Side-chain swaps in a minibinder against an inclusion body protein

The target was an inclusion body protein from Alphaproteobacteria.

Target sequence: MATINIMVAVDVETAQSTASGNVITKGLYMIDTTGYEGTAEGGNELTTPCNAGDTLVWTIYPINPSDNIAITGFTGTAVNDKIFQNLGQQKTPAGVVYWTCAINFGTQSGSYQYSLNISMSGKSYTYDPFVKVTAN

Starting binder sequence: MFEKKGELLIRKMEKMEAKIFKEPGFVTIFLVGIEKKPKNAKAAARDEFNNALVEYDKDLSEEELEKELKKIYKEAFENQ

Modelled complex:
């Protein structure tokens, strides 16, 4: 069982100015601490490979430190199908906010979409990455 | 040596990996596996999970990126 960090950096000005409605199309960059699936950031969704039983941790950072940004929640197939177990917001002892879940141990191999819900300067946005789970 | 995967430049080093986004006038670097965030970066995010974010308010060539990454690596792993 592994812990996979997913890091999100957002250029808030670009993300807000180029959004299609509330859907982020540019200015959002996601990486994880695994290998790469060839997924491009900004215009395409990151696919994070993981195993059933792994722990995922999300942190988010504004590229301009004066911008206000937060992950506000998750929706989509991975949530609805309970692939993300015990999904919730946490804080480190130093007060750094993160979100975490366990990948349901019984999850079958497949790709599962989720929506990352993000507040930027008090306004709500969404972005739709994936996890690619390998069953145990 | 830099590898390109989609919109990212990737630099794999012995103890860390850099994932680099370049925009006009701006470079963002995710550092994976770094135990100590770099000093004197123009912007760095704290990441208690052995990762860091470093930002530069200027364009950087691959040569300049390599120089900066080697400096970061040395400070994190070789001067401890």
């Amino acid at each position: 069982m592994a812990t996979i960090n997913i890091m999100v950096a957002v250029d808030v000005e670009t993300a807000q100015s180029t959004a299609s409605g509330n859907v982020i199309t540019k200015g959002l960059y996601m990486i994880d601490t695994t290998g790469y699936e060839g997924t491009a950031e900004g215009g395409n969704e990151l696919t994070t490979p993981c195993n059933a039983g792994d722990t995922l941790v999300w942190t988010i950072y504004p590229i301009n430190p004066s911008d206000n940004i937060a992950i506000t929640g998750f929706t989509g197939t991975a949530v609805n199908d309970k692939i993300f177990q015990n999904l919730g917001q946490q804080k480190t002892p130093a007060g750094v906010v993160y979100w975490t879940c366990a990948i349901n141990f019984g999850t079958q191999s497949g790709s599962y979409q989720y929506s990352l819900n993000i507040s930027m300067s008090g306004k709500s946005y969404t972005y739709d990455p994936f996890v690619k789970v390998t069953a145990n | 040596m830099f590898e390109k995967k989609g919109e990212l430049l990737i630099r794999k080093m012995e103890k860390m990996e850099a994932k680099i986004f370049k925009e006009p006038g701006f470079v963002t670097i995710f550092l994976v596996g770094i135990e100590k965030k770099p000093k004197n970066a123009k912007a760095a995010a704290r990441d208690e999970f052995n990762n860091a974010l470093v930002e530069y308010d200027k364009d950087l060539s691959e040569e300049e990126l390599e120089k900066e990454l080697k400096k970061i690596y040395k400070e994190a792993f070789e001067n401890q």

All structures and binding changes described here were predicted by computation, and none was observed in an experiment.

1. The E55F mutant versus the parent sequence, at this point the starting binder: the two were predicted to bind about the same. E55, on the binder's fifth strand, rested against target I63, and the phenylalanine did likewise. Binder R46 also picked up contacts with target T59 and V96, but the changes brought no net benefit, and the swap was not kept.

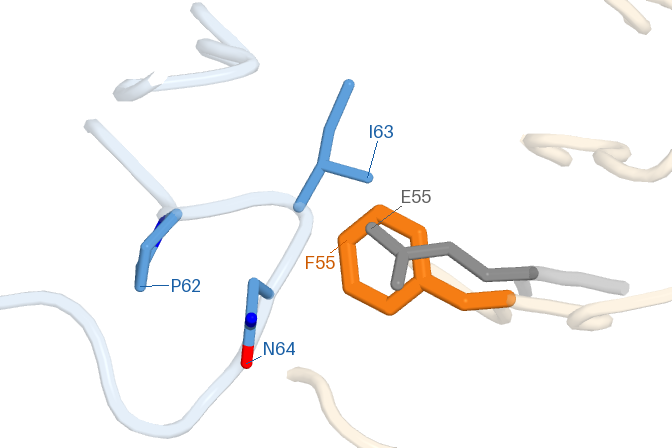
E55F beside target P62, I63 and N64, with the old side chain in gray, the new one in orange and target residues in blue. Only one of the repeated predictions is pictured each time, with dashes for its possible hydrogen bonds; a bond that most other predictions lack is treated as absent in the text.

2. For E7K, the computed binding verdict was neutral. Binder E7, in a loop, only grazed target E41, and the lysine grazed E41 and G42. A positive charge near a glutamate can be attractive, but this contact was probably too glancing to matter. E7 stayed.

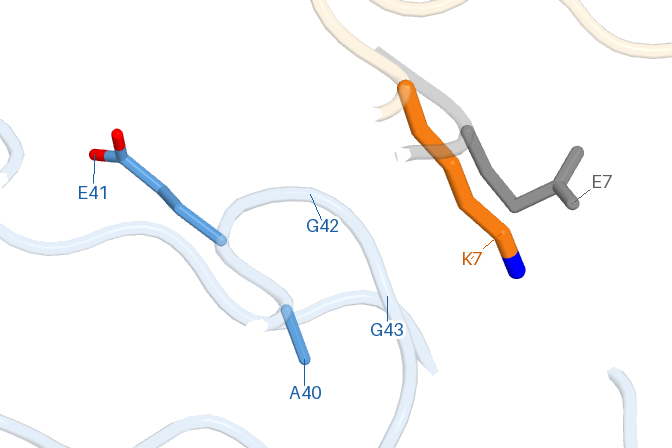
E7K with target A40, E41, G42 and G43.

3. With F49N included, the binder was expected to underperform the parent sequence. F49 reached from a binder loop to lie against target N5, V57, T92 and Y98. With asparagine there, the binder could not be placed reliably on the target. A small polar amide presumably could not replace a broad ring against valine and tyrosine, and F49 was retained.

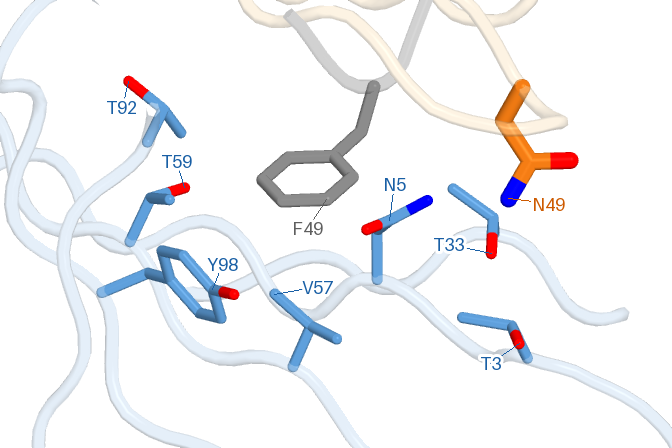
F49N laid onto the parent's pose, with target residues including N5, V57, T92 and Y98.

4. Predicted binding of the target after F26V remained comparable. F26, on the binder's fourth strand, had only brushed target I63, and valine made no consistent contact. The ring therefore seemed to contribute little to the interface. The parent sequence was unchanged.

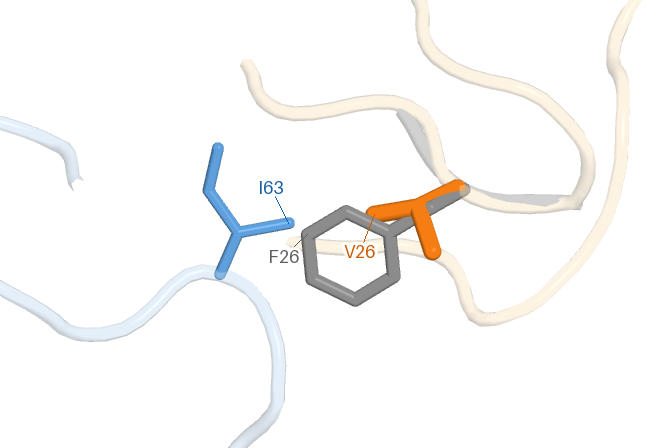
F26V near target I63, with the parent binder laid onto the new pose.

5. F49Q, compared with the parent sequence, produced looser binding in the model. No dependable bound arrangement emerged to show what became of the ring's contacts with target N5, V57, T92 and Y98. Glutamine reaches farther than asparagine, so extra length apparently could not make an amide suit this patch. The swap was dropped.

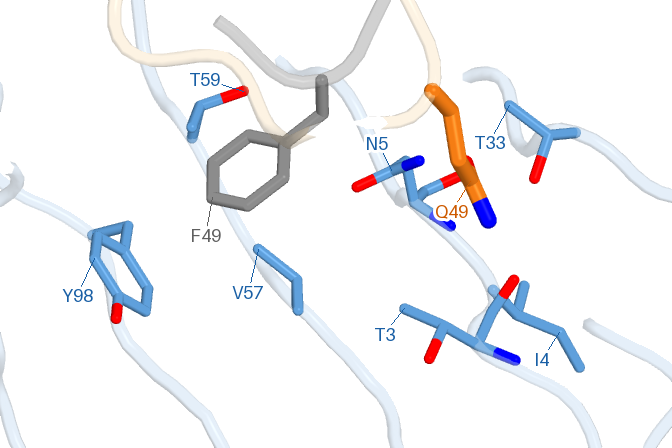
F49Q superimposed on the parent's pose, with target residues including N5, V57, T59 and Y98.

6. The K5M mutant versus the parent sequence: the mutant was predicted to bind more weakly. K5, on the binder's first strand, lay against target Y36, whereas the mutant's placement was uncertain. Methionine keeps a long, flexible chain but lacks the charge, which suggested that lysine's amino group mattered, perhaps through attraction to the aromatic ring or by favoring a solvent-exposed position. K5 was kept.

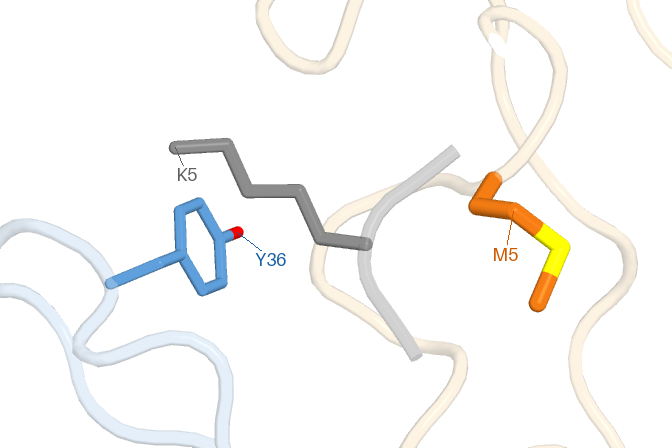
K5M overlaid on the parent's pose beside target Y36.

7. For I10Q, the modelled binding verdict was unfavorable. I10, on the binder's second strand, had no persistent contact with the target, yet the mutant yielded no trustworthy complex. Direct contacts did not explain this result. The isoleucine may have supported the binder's own sheet, and it stayed in place.

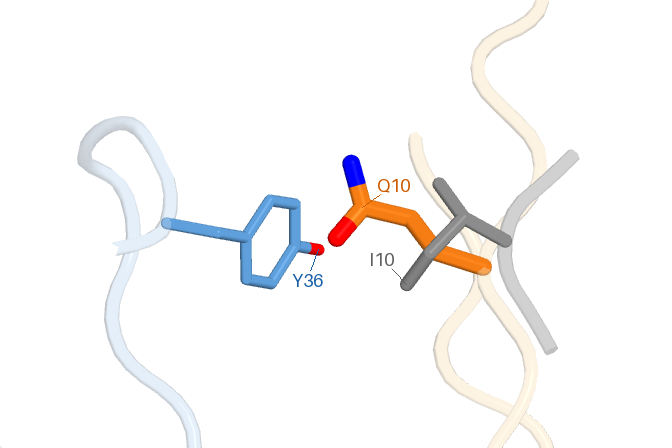
I10Q laid onto the parent's pose, with target Y36.

8. A binder carrying F49H was expected to fall short of the parent sequence. Phenylalanine had fitted against target N5, V57, T92 and Y98, while histidine left the binding geometry unresolved. Histidine is aromatic but smaller and more polar. Taken with the two amide swaps, this suggested that the patch needed hydrophobic bulk as well as a flat shape, and the swap was set aside.

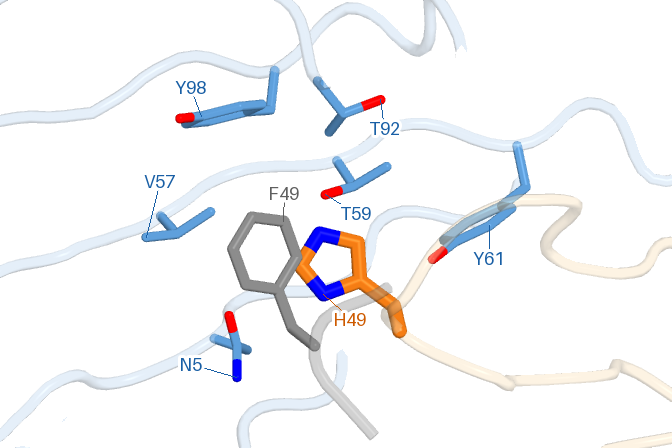
F49H among target N5, V57, T59, Y61, T92 and Y98.

9. Computed binding after A45M remained comparable to that of the parent sequence. Alanine and methionine in this binder loop both made only marginal contact with target Y61, and binder E23 stopped packing against target Y29. The longer side chain seemed to be accommodated without finding useful new surface. It was not carried forward.

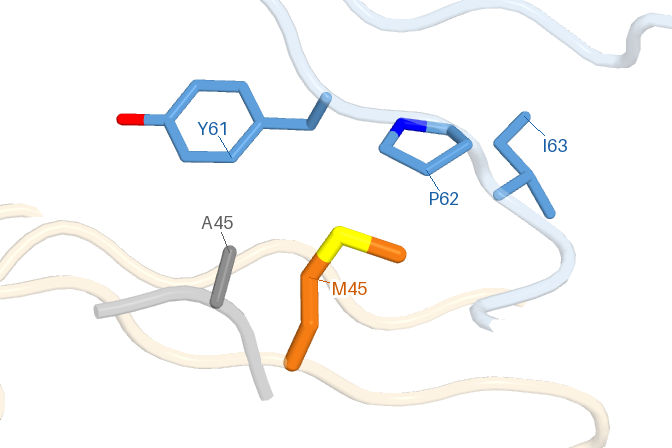
A45M next to target Y61, P62 and I63.

10. F21M, set against the parent sequence, gave looser predicted binding. F21, on the binder's third strand, had leaned on target Y29, and the mutant could not be positioned with confidence. Since methionine is also hydrophobic, the loss pointed to a need for the rigid, flat ring against the tyrosine. F21 remained.

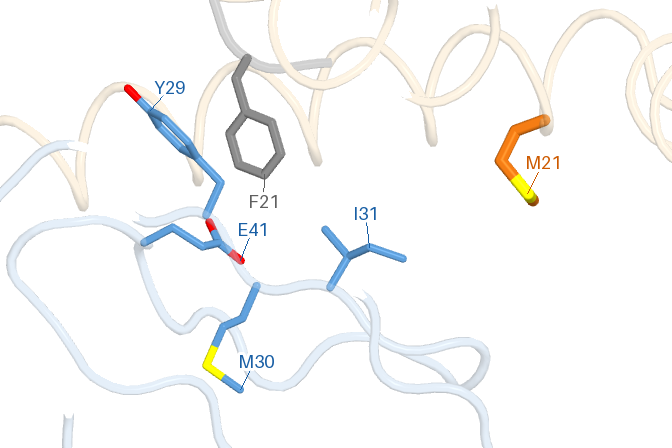
F21M superimposed on the parent's pose, with target Y29, M30, I31 and E41.

11. The F26K mutant versus the parent sequence: they bound about equally in the model. A faint contact with target I63 gave way to a salt bridge with target D11. Binder K42, R46 and F49 gained contacts with target I63, V96 and T59, respectively, while binder F49, L53 and E55 lost theirs with target N5, Y61 and I63. The gains and losses may have cancelled, and an exposed salt bridge often barely repays the cost of shedding water. The swap was not adopted.

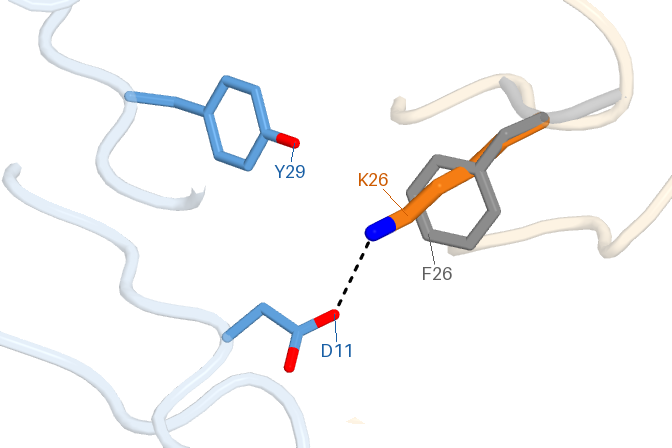
F26K with target D11 and Y29, the parent binder laid onto the new pose.

12. For T28I, the predicted binding verdict was strongly favorable. T28, on the binder's fourth strand, had scarcely reached target I63, whereas isoleucine packed against both Y29 and I63. Both residues are beta-branched and suit a strand, but isoleucine replaces the hydroxyl with a longer hydrocarbon arm. That arm likely filled a nonpolar gap between the two target side chains. The T28I mutant became the parent sequence.

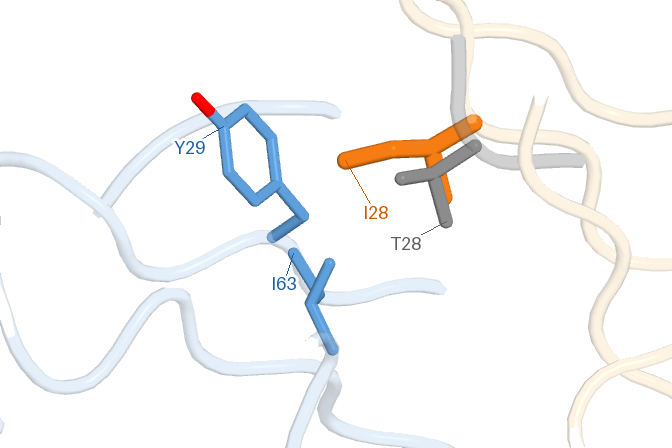
T28I with target Y29 and I63.

13. With F30N included, the binder was expected to underperform the new parent sequence by a wide margin. F30, on the binder's fourth strand, covered target M7, A9, Y29 and I31, of which asparagine kept only I31. Binder V32 also lost target T33, binder N51 lost target M7, and binder L53 shifted from target A9 to M7. The small polar group probably left a hydrophobic patch uncovered and unsettled the packing around it. F30 was retained.

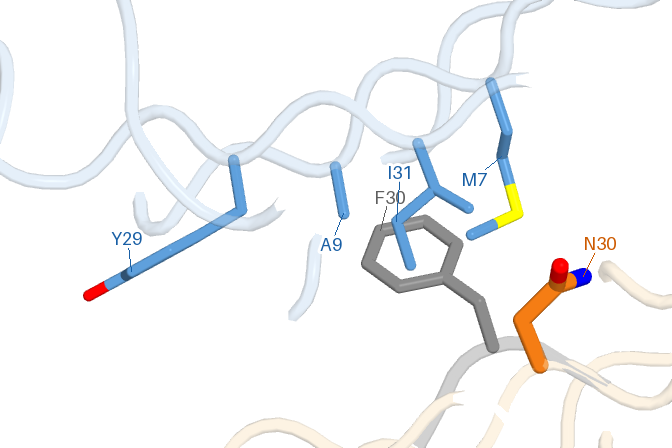
F30N facing target M7, A9, Y29 and I31.

14. Modelled binding of the target after A44M deteriorated sharply. A44, in a binder loop, lightly touched target Y61, and no reliable complex was obtained with methionine. That slight contact did not account for so large a loss. The position may have lacked room for a long side chain, unlike neighboring position 45, and alanine was kept.

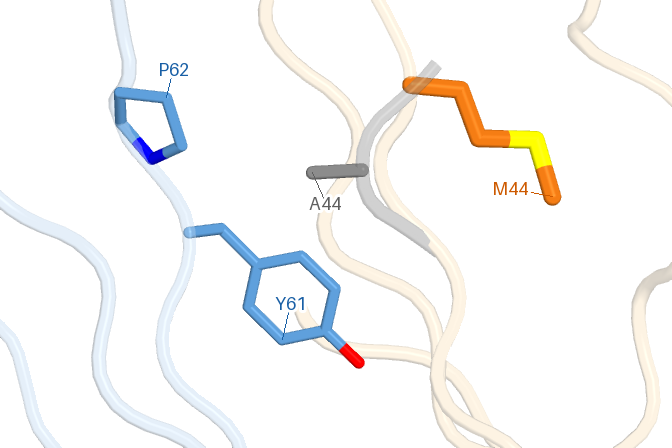
A44M overlaid on the parent's pose near target Y61 and P62.

15. E55V, compared with the parent sequence, produced tighter predicted binding. Valine kept the contact with target I63, and binder A45 settled against target Y61, although binder K42 lost a hydrogen bond to the target's I63 backbone. A compact, strand-favoring hydrocarbon plausibly suited I63 better than a carboxylate did. E55F had been neutral, so shape may have mattered beyond hydrophobicity, though that swap was tested without I28. The T28I/E55V mutant became the parent sequence.

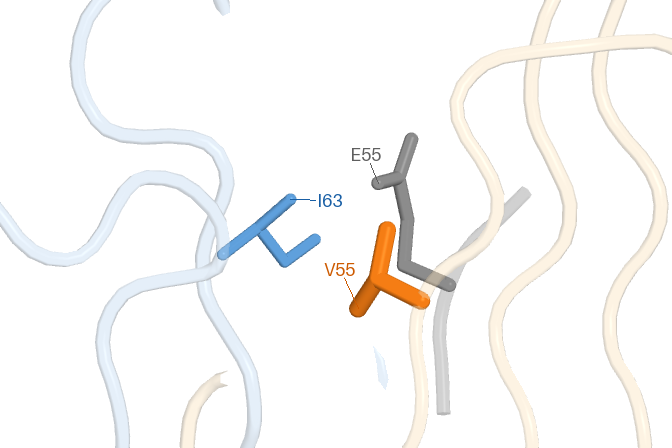
E55V beside target I63.

16. The I10V mutant versus the parent sequence: the two were computed to bind about the same. In this parent, binder I10 skimmed target Y36, and valine made fuller contact without a clear benefit. Together with the earlier loss for glutamine, this suggested that the strand needed a branched hydrophobic residue here, with some freedom in size. I10 stayed.

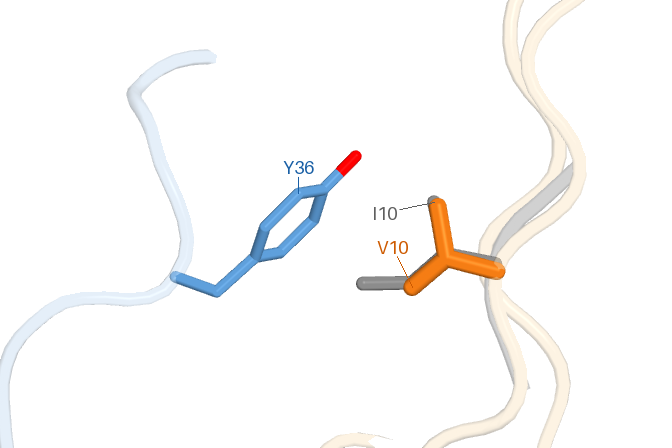
I10V beside target Y36.

17. For A18V, the predicted binding verdict was unfavorable. A18, on the binder's third strand, had no lasting contact with the target. Valine just reached target Y36, and binder K5 gained a hydrogen bond to that residue's backbone. These additions did not explain the decline, which may have come from crowding within the binder. The swap was discarded.

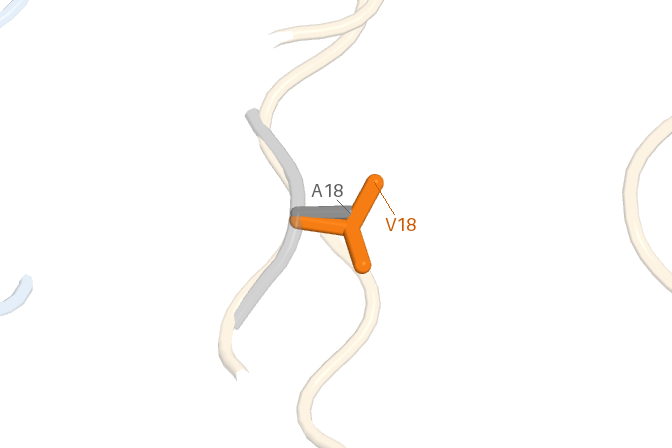
A18V, with no target residue close enough to be drawn.

18. With E7N included, the binder was expected to track the parent sequence closely. The backbone of binder E7 formed a hydrogen bond with the backbone of target G42 in this parent, while asparagine only brushed G42. As with E7K, the side chain at this loop position seemed to matter little, and the parent sequence stood.

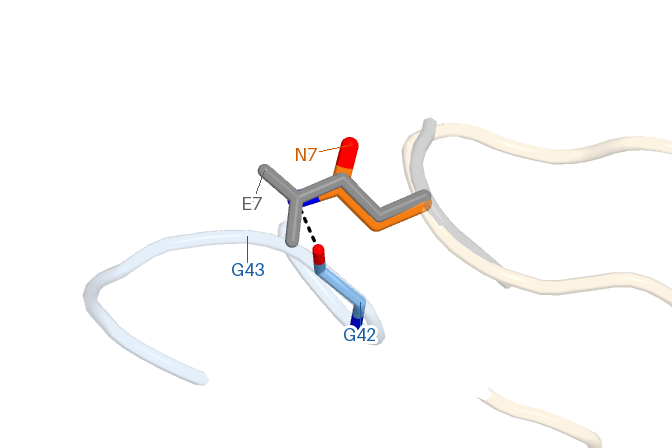
E7N with target G42 and G43.

19. F30L, compared with the parent sequence, produced much looser binding in the model. Leucine held on to target M7 and I31 but lost A9 and Y29, and binder E23 lost its hydrogen bond to target Y29. Read alongside F30N, this implied that nonpolar character alone was insufficient and that the ring's breadth was needed to span the patch. F30 was kept.

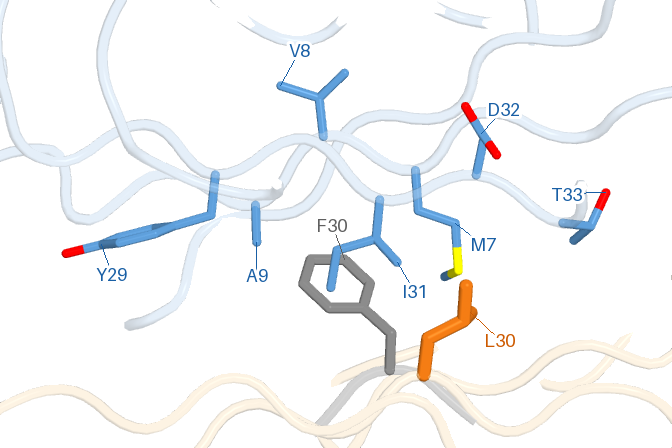
F30L with target residues including M7, A9, Y29 and I31.

The best design overall was T28I/E55V, which had a confidently modelled interface and was predicted to bind far better than the starting binder.

Final binder sequence: MFEKKGELLIRKMEKMEAKIFKEPGFVIIFLVGIEKKPKNAKAAARDEFNNALVVYDKDLSEEELEKELKKIYKEAFENQ

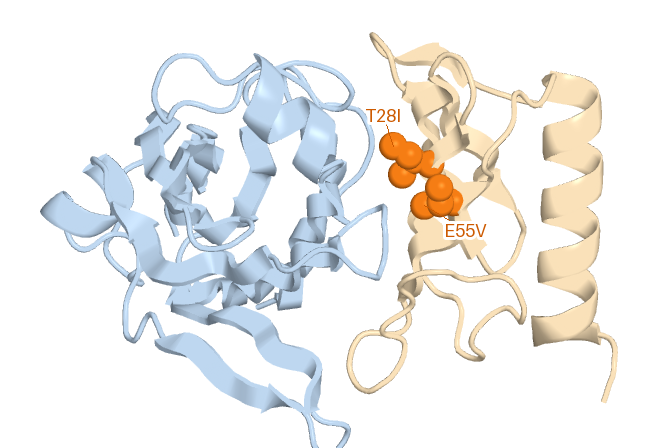
The whole final complex, with the target in pale blue, the binder in pale orange and the side chains changed by T28I/E55V as orange spheres.

Taken together, the predictions favored a binder that covered the target's exposed hydrophobic and aromatic side chains with closely fitting nonpolar ones. Phenylalanine was preferred to every replacement tried at three binder positions: F30 over target M7, A9, Y29 and I31, F21 against target Y29 and I31, and F49 against target N5, V57, T59, T92 and Y98. Around target I63, the predictions favored beta-branched hydrocarbons, above all binder I28, which also reached target Y29, and then binder V55. They also favored keeping binder K5 against target Y36, isoleucine or valine at binder position 10, and alanine at positions 18 and 44.

The changes to avoid in the binder, by these predictions, were polar residues at 10, 30 or 49, flexible aliphatic substitutes for the rings at 21 and 30, methionine at 5, and added bulk at 18 or 44. Binder positions 7, 26 and 45 tolerated the swaps tried, but placing lysines near the target's acidic D11 and E41 brought no predicted gain.